A tyrosine on a loop marks the binding site of the target, a DUF7689 domain-containing protein from Paenibacillus. The binder is a 78-residue minibinder. All structures here, and all verdicts on binding, come from computation rather than measurement.

Target: MNPNNRKKIKNGMISVFSAASVFFAVTAYAEQGGYAKPIEFYQSYVRSNVSYEINRNTYTSKYNCLAYVLGVRDYTIWPWGQNNPTSGEMTNVLKQFGYSPINNGSPNNPPKLVTYGTLNNVGHIGKVVEGTNNVTDSKWGAYELVKTYSLSPYTSSPGYGPAVQYYY

Starting binder: RLKRASPEKRAEMFAALDALDPDDPDYVERFARVYAEYAESVLDILIEYSRVIARYPRLRREIGFVEMVELVRRIRAE

A model of the two together, with the target as the first chain:
Amino acid sequence: MNPNNRKKIKNGMISVFSAASVFFAVTAYAEQGGYAKPIEFYQSYVRSNVSYEINRNTYTSKYNCLAYVLGVRDYTIWPWGQNNPTSGEMTNVLKQFGYSPINNGSPNNPPKLVTYGTLNNVGHIGKVVEGTNNVTDSKWGAYELVKTYSLSPYTSSPGYGPAVQYYY
Amino acid sequence: RLKRASPEKRAEMFAALDALDPDDPDYVERFARVYAEYAESVLDILIEYSRVIARYPRLRREIGFVEMVELVRRIRAE
Repeated sequence: MNPNNRKKIKNGMISVFSAASVFFAVTAYAEQGGYAKPIEFYQSYVRSNVSYEINRNTYTSKYNCLAYVLGVRDYTIWPWGQNNPTSGEMTNVLKQFGYSPINNGSPNNPPKLVTYGTLNNVGHIGKVVEGTNNVTDSKWGAYELVKTYSLSPYTSSPGYGPAVQYYY
Repeated sequence: RLKRASPEKRAEMFAALDALDPDDPDYVERFARVYAEYAESVLDILIEYSRVIARYPRLRREIGFVEMVELVRRIRAE
């Protein structure tokens, strides 16, 4: 089996830095908001047997994981404030947009959304890439967009934890 | 893409929300009437609710997003 060896695609993180390059990177953070993270951060969040691709330079504080899956690119959406919802509370929000939870957590058809964490503490959400049944795409808060080649790609610590609920 | 209120309508909404008296026994209902006037969609309500819950702490304590959506829908059905 050819493993999915694309643990990362380096983009902008391996550059030879000059003073101008460092200054430009700092300016880009200020204008864009959000944070680029070193590859070790992403590696620690994703399970070792899962391939992933970072879309470098997509860091922004303008939208988060929930905004991304709802098609919003200019506002962060988290109606629970400083707290994370239960899976039921997240489901209630997503139902307002026409998503339905898949019973028993096992998708019988390609799901559209997946949430992560625990039943009492959902911290992340991603969407399943159209035309696939196991590739997820998500915005990591103020960090970058990441495509992951699993429906449940994350470590429990420091990562986002396992898949909690699928939606169609 | 879901519809969203214009920046100008959003500014008017915040001005109206800031004018509400948070000690009013009907505060939550008055808040929902402002949303009903300015929000064009459930997505608008969700976005603005997410942005304002720290700014309007009585709202945060007294009603969640789904309950606010239901209240706005009832007001619009009047």

Initially, the binder's third helix lies across the target's Tyr75 loop and its helical residues Val93 and Phe97.

## Design 1

What is the net effect of changing the starting binder's arginine 4 to serine?

Prediction: A large loss in binding. Arg4, on a binder loop, forms a salt bridge with target Asp74. Short, neutral serine cannot replace it, which may explain why no reliable binding arrangement emerges.

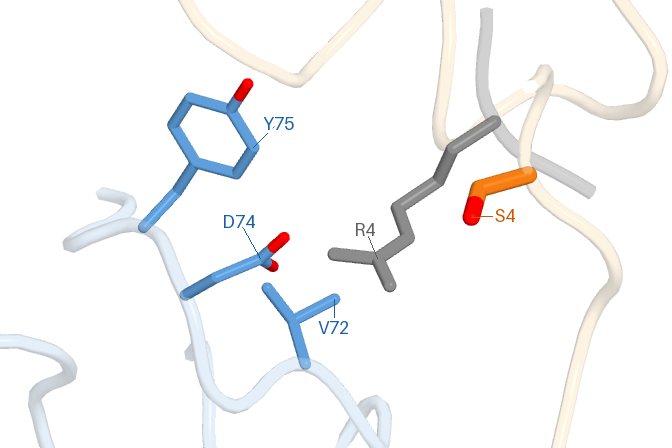
Arginine 4 (gray) to serine (orange), beside target Val72, Asp74 and Tyr75 (blue). Dashes in these pictures mark polar contacts in a single prediction; only those that persist from model to model count as bonds in the text.

## Design 2

Is it worth changing valine 42 to proline and arginine 51 to valine?

Prediction: Probably; a gain is expected, and both carry forward. These third-helix positions keep their respective target partners, Phe97 and Tyr75. Binder Phe65 gains target Gln96 and Phe97, while binder Ile47 loses target Val72. Neither substitution can take sole credit here.

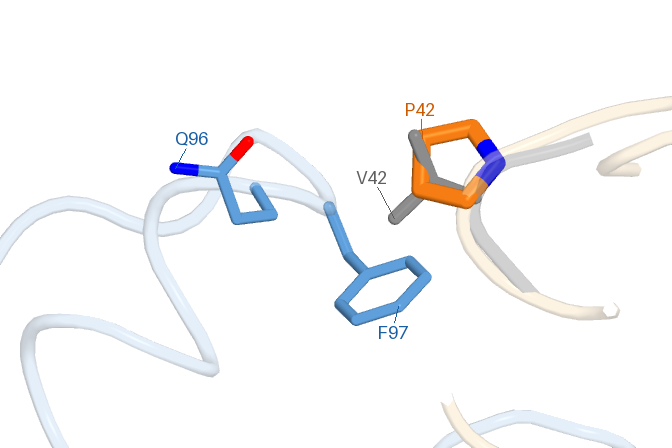
Valine 42 to proline, beside target Gln96 and Phe97.

## Design 3

Does changing arginine 60 to isoleucine strengthen binding over the running best?

Prediction: No, binding weakens. Arg60, in the binder's fourth helix, grazes target Pro79, Trp80 and Gly81. Isoleucine makes no lasting contact, perhaps for lack of reach.

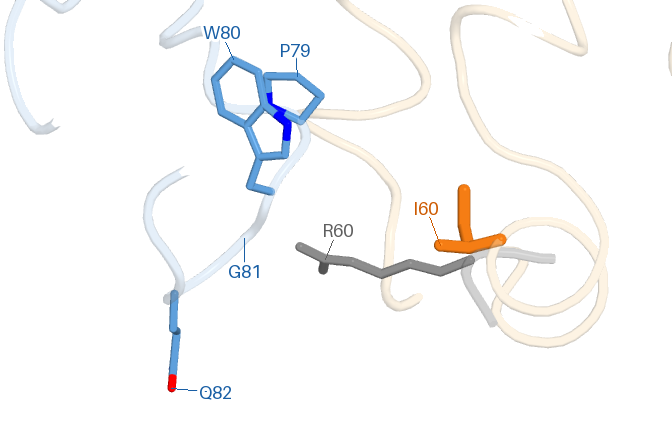
Arginine 60 to isoleucine, near target Pro79, Trp80 and Gly81.

## Design 4

What follows from changing leucine 2 to isoleucine and serine 50 to valine?

Prediction: A large loss in binding, with no dependable placement. Binder Leu2 normally touches target Phe97, while binder Ser50 hydrogen-bonds to the backbone of target Trp78. Valine lacks the necessary hydroxyl, though either substitution could be responsible.

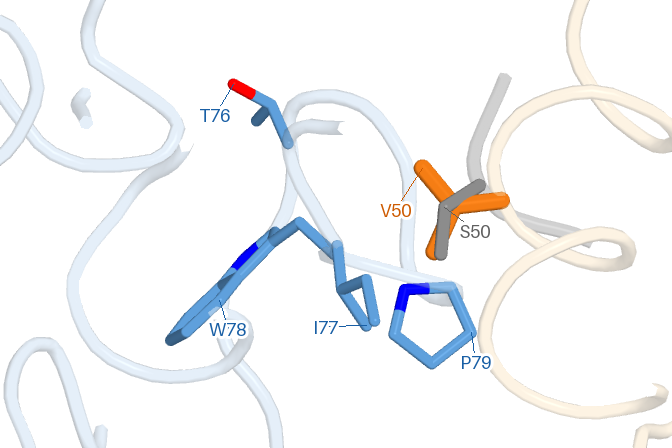
Serine 50 to valine, overlaid on the earlier pose beside target Ile77 and Trp78.

## Design 5

Consider serine 50 to glutamine with arginine 60 to leucine. Worth it?

Prediction: Probably not; binding should fall steeply, and the complex becomes uncertain. Glutamine may be too long for serine's place against target Ile77 and Trp78, and leucine removes a charge near target Trp80. Their effects cannot be separated.

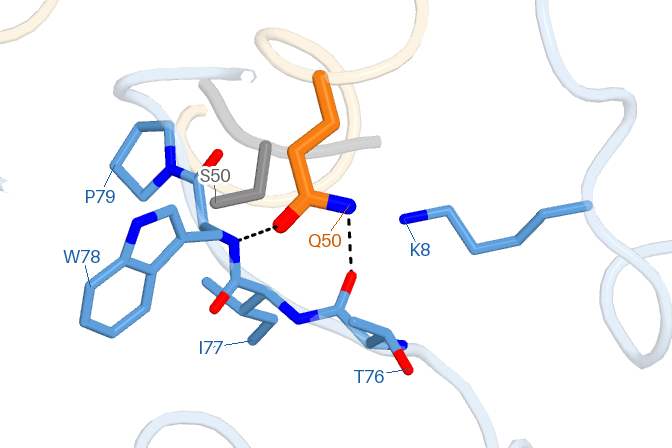
Serine 50 to glutamine, near target Ile77, Trp78 and Pro79.

## Design 6

Does changing arginine 4 to valine bring stronger binding?

Prediction: No, binding declines. Valine gives up the salt bridge to target Asp74 and packing against target Tyr75, which binder Val51 also releases. Together with the serine result, this suggests a need for arginine's reach and charge.

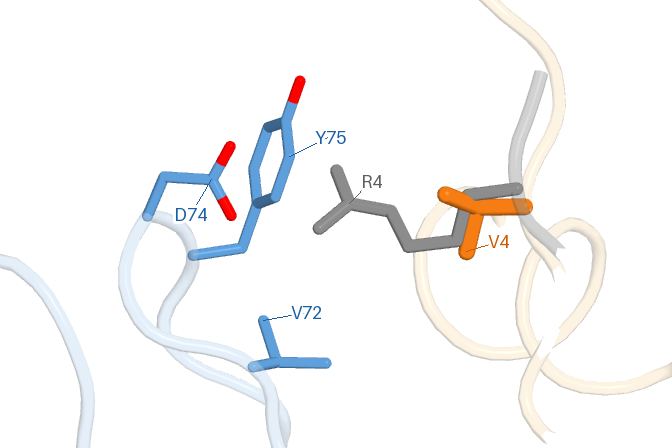
Arginine 4 to valine, beside target Asp74 and Tyr75.

## Design 7

What is the net effect of isoleucine 47 to methionine plus arginine 60 to tyrosine?

Prediction: Much weaker binding. Methionine retains the third helix's contacts with target Tyr75 and Ile77, and tyrosine brushes target Pro79 and Trp80. Binder Arg4 leaves Tyr75, but such modest shifts hardly explain the drop.

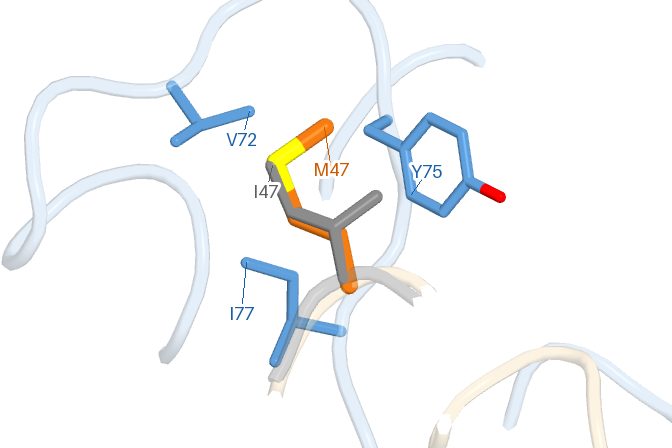
Isoleucine 47 to methionine, beside target Val72, Tyr75 and Ile77.

## Design 8

Is changing leucine 2 to phenylalanine worthwhile?

Prediction: Probably; binding is expected to rise, making this the running best. Both side chains reach from the binder's opening loop to target Phe97. With no new partner, better packing between aromatic rings is a plausible reason.

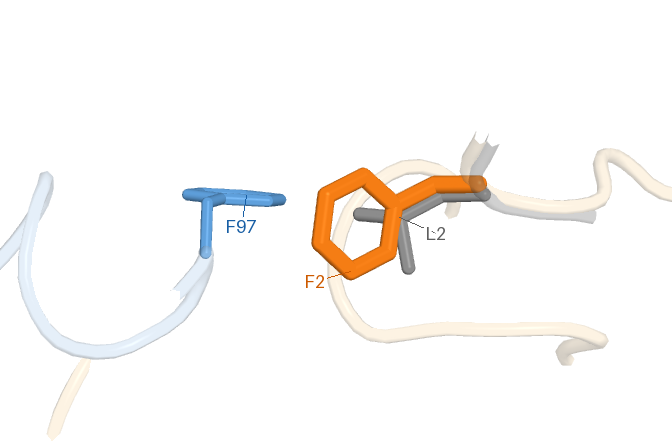
Leucine 2 to phenylalanine, beside target Phe97.

## Design 9

Do phenylalanine 2 to leucine and arginine 73 to glutamate improve on the running best?

Prediction: No, binding weakens greatly. Leucine still meets target Phe97 but undoes the previous gain, while glutamate, in the fifth helix, loses arginine's hydrogen bond to target Gln96. Both may contribute.

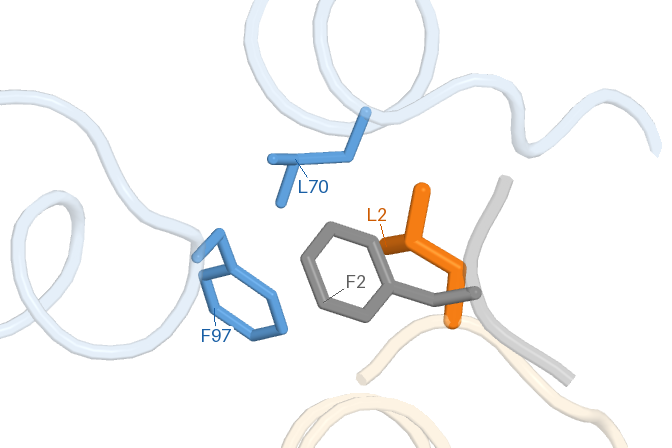
Phenylalanine 2 to leucine, beside target Leu70 and Phe97.

## Design 10

How does binding respond to changing valine 51 to arginine?

Prediction: A net gain, and the reversion is kept. Valine rests against target Tyr75, whereas arginine has no stable target partner. The benefit may be indirect, since binder Tyr49 and Ile53 now settle against target Pro79.

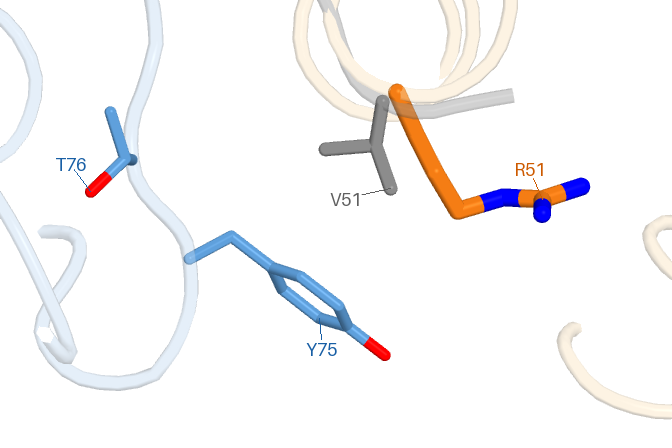
Valine 51 to arginine, near target Tyr75 and Thr76.

## Design 11

Would phenylalanine 2 to leucine with tyrosine 35 to phenylalanine pay off?

Prediction: Probably not; a sharp fall in binding is expected. Binder Phe2 touches target Leu70 and Phe97, and leucine here holds neither. Position 35, in the second helix, has no persistent target contact before or after, so its share is unclear.

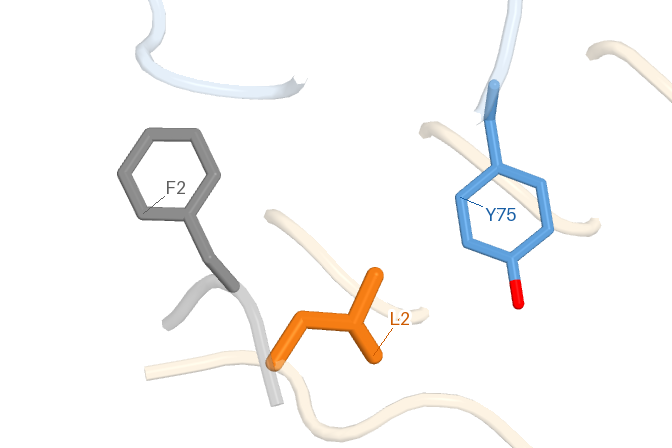
Phenylalanine 2 to leucine, with the old binder overlaid on the new pose and target Tyr75 drawn.

## Design 12

Do leucine 46 to serine and serine 50 to threonine tighten binding?

Prediction: No, it is far weaker, with no credible docked structure. Binder Leu46 nestles among target Ile77, Pro79, Val93 and Phe97. Small, polar serine probably leaves that hydrophobic patch underfilled, though threonine may also cost something.

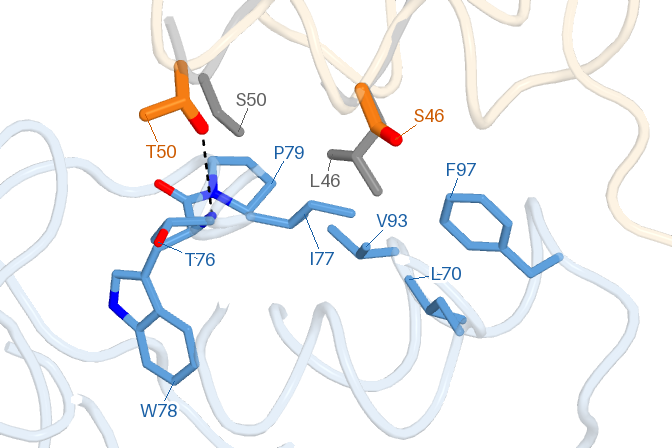
Leucine 46 to serine and serine 50 to threonine, near target Ile77, Trp78, Val93 and Phe97.

## Design 13

What is the net effect of serine 50 to threonine alone?

Prediction: A loss in binding, milder than the pair's. Threonine preserves the hydrogen bond to target Trp78's backbone, but binder Tyr49 loses target Pro79. Despite added contacts elsewhere, the extra methyl group may disturb a close fit.

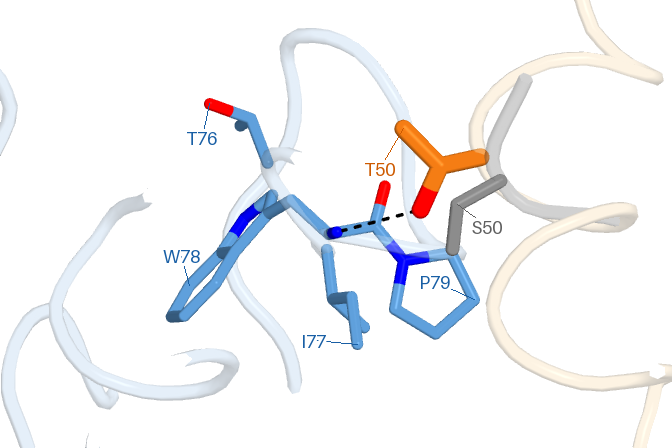
Serine 50 to threonine, beside target Ile77, Trp78 and Pro79.

## Design 14

Consider phenylalanine 14 to glutamate. Worth it?

Prediction: Probably; binding should improve, and the substitution stays. Phenylalanine, in the first helix, has no regular contact with the target. Glutamate hydrogen-bonds to target Tyr75, plausibly helping because a carboxylate pairs well with a tyrosine hydroxyl. Binder Ile53 also reaches target Gly81.

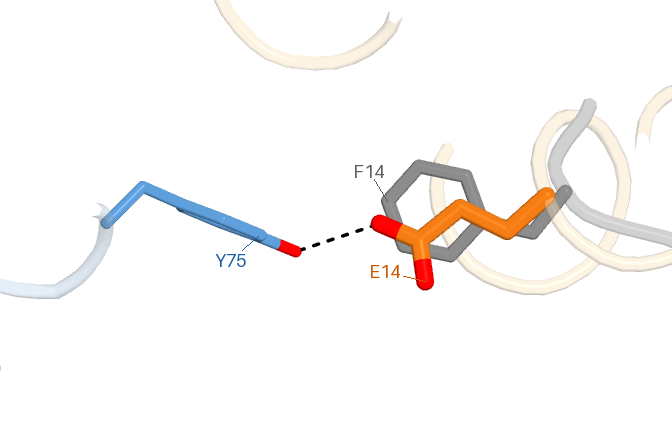
Phenylalanine 14 to glutamate, beside target Tyr75.

## Design 15

Do leucine 46 to tyrosine and isoleucine 53 to leucine strengthen binding?

Prediction: No, it drops sharply. Tyrosine hydrogen-bonds to target Gln96 but leaves target Ile77, while the new leucine loses isoleucine's hold on target Pro79, Trp80 and Gly81. Binder Glu14, Ile47 and Tyr49 also lose contacts along that loop, suggesting that the pair shifts the binder away from it.

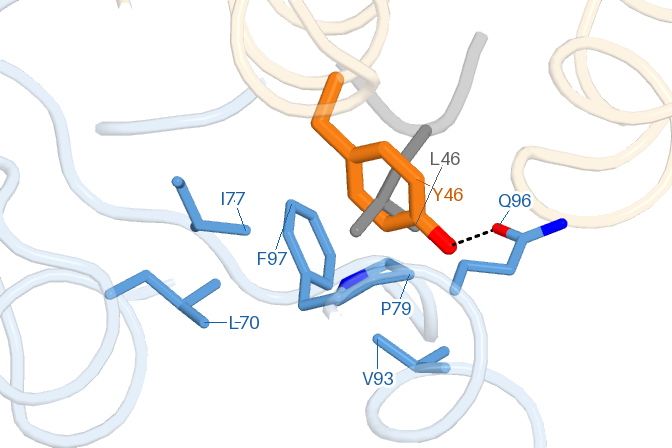
Leucine 46 to tyrosine, among target Ile77, Pro79, Val93, Gln96 and Phe97.

## Design 16

What happens on changing tyrosine 49 to isoleucine?

Prediction: A large loss in binding, leaving the binder's placement unresolved. Binder Tyr49 lies against target Pro79. Aromatic rings stack well on proline, and branched isoleucine probably cannot supply that flat face.

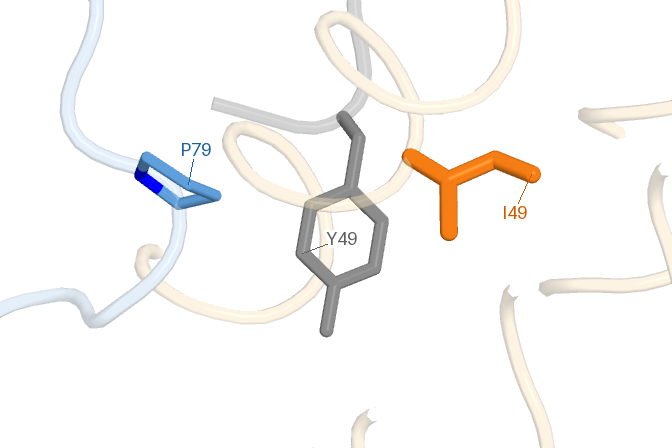
Tyrosine 49 to isoleucine, overlaid on the earlier pose beside target Pro79.

## Design 17

Is it worth changing leucine 46 to phenylalanine?

Prediction: Probably not; binding should fall a long way. The ring keeps leucine's partners and adds target Leu66 and Leu70, so lost contacts do not explain the result. It may be too bulky for the space.

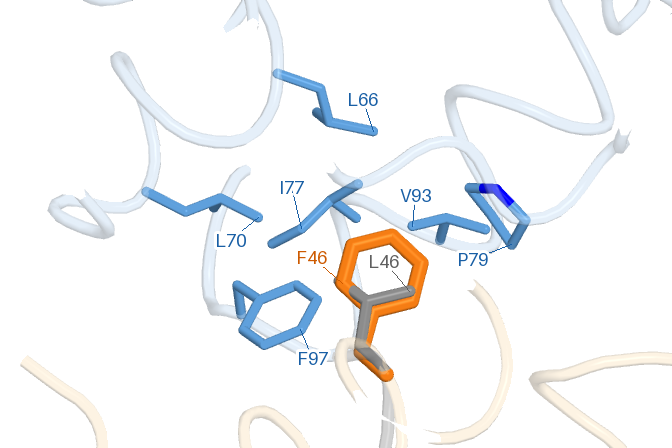
Leucine 46 to phenylalanine, among target Leu66, Leu70, Ile77, Pro79, Val93 and Phe97.

## Design 18

Does changing arginine 60 to lysine bring stronger binding?

Prediction: No, it roughly matches the running best, which is retained. Lysine keeps the packing against target Trp80 but loses arginine's hydrogen bond to its backbone. A new bond from binder Arg1 to target Gln96's backbone may compensate.

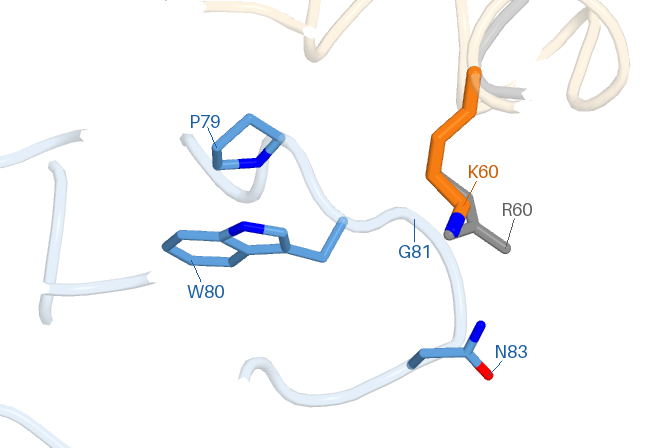
Arginine 60 to lysine, near target Pro79, Trp80, Gly81 and Asn83.

## What the target wants

Design 14 is the best overall, with far better predicted binding than the start and a confidently modelled interface. It carries leucine 2 to phenylalanine, phenylalanine 14 to glutamate and valine 42 to proline.

Final binder: RFKRASPEKRAEMEAALDALDPDDPDYVERFARVYAEYAESPLDILIEYSRVIARYPRLRREIGFVEMVELVRRIRAE

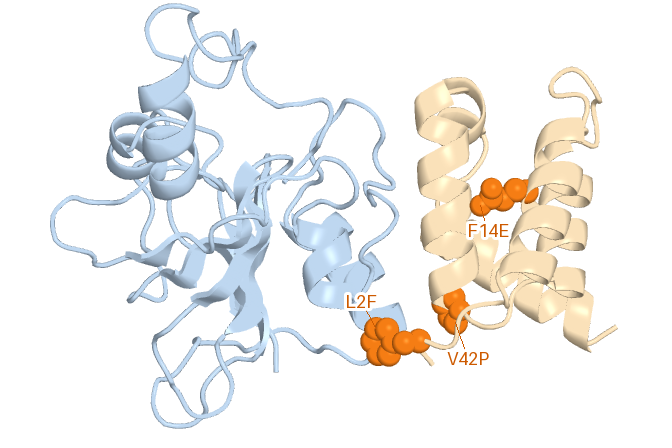
The final complex, with the target pale blue, the binder pale orange and side chains that differ from the start as orange spheres.

The predictions favor a closely fitted, largely hydrophobic third helix. Binder Leu46 sits at the center, with Pro42, Leu43 and Ile47 extending the packing, and Tyr49 and Ile53 covering target Pro79. Position 50 does best with serine, whose small side chain can hydrogen-bond to the target's loop backbone. Binder Phe65 and Val66 cover the target helix around Val93.

Around that core, the predictions favor an aromatic ring at binder position 2 for target Phe97, arginine at 4 for target Asp74, glutamate at 14 for target Tyr75, and a long, positive side chain at 60 for target Trp80. They disfavor short neutral residues at 4, aromatic bulk at 46, isoleucine at 49 or 60, and the larger side chains tried at 50.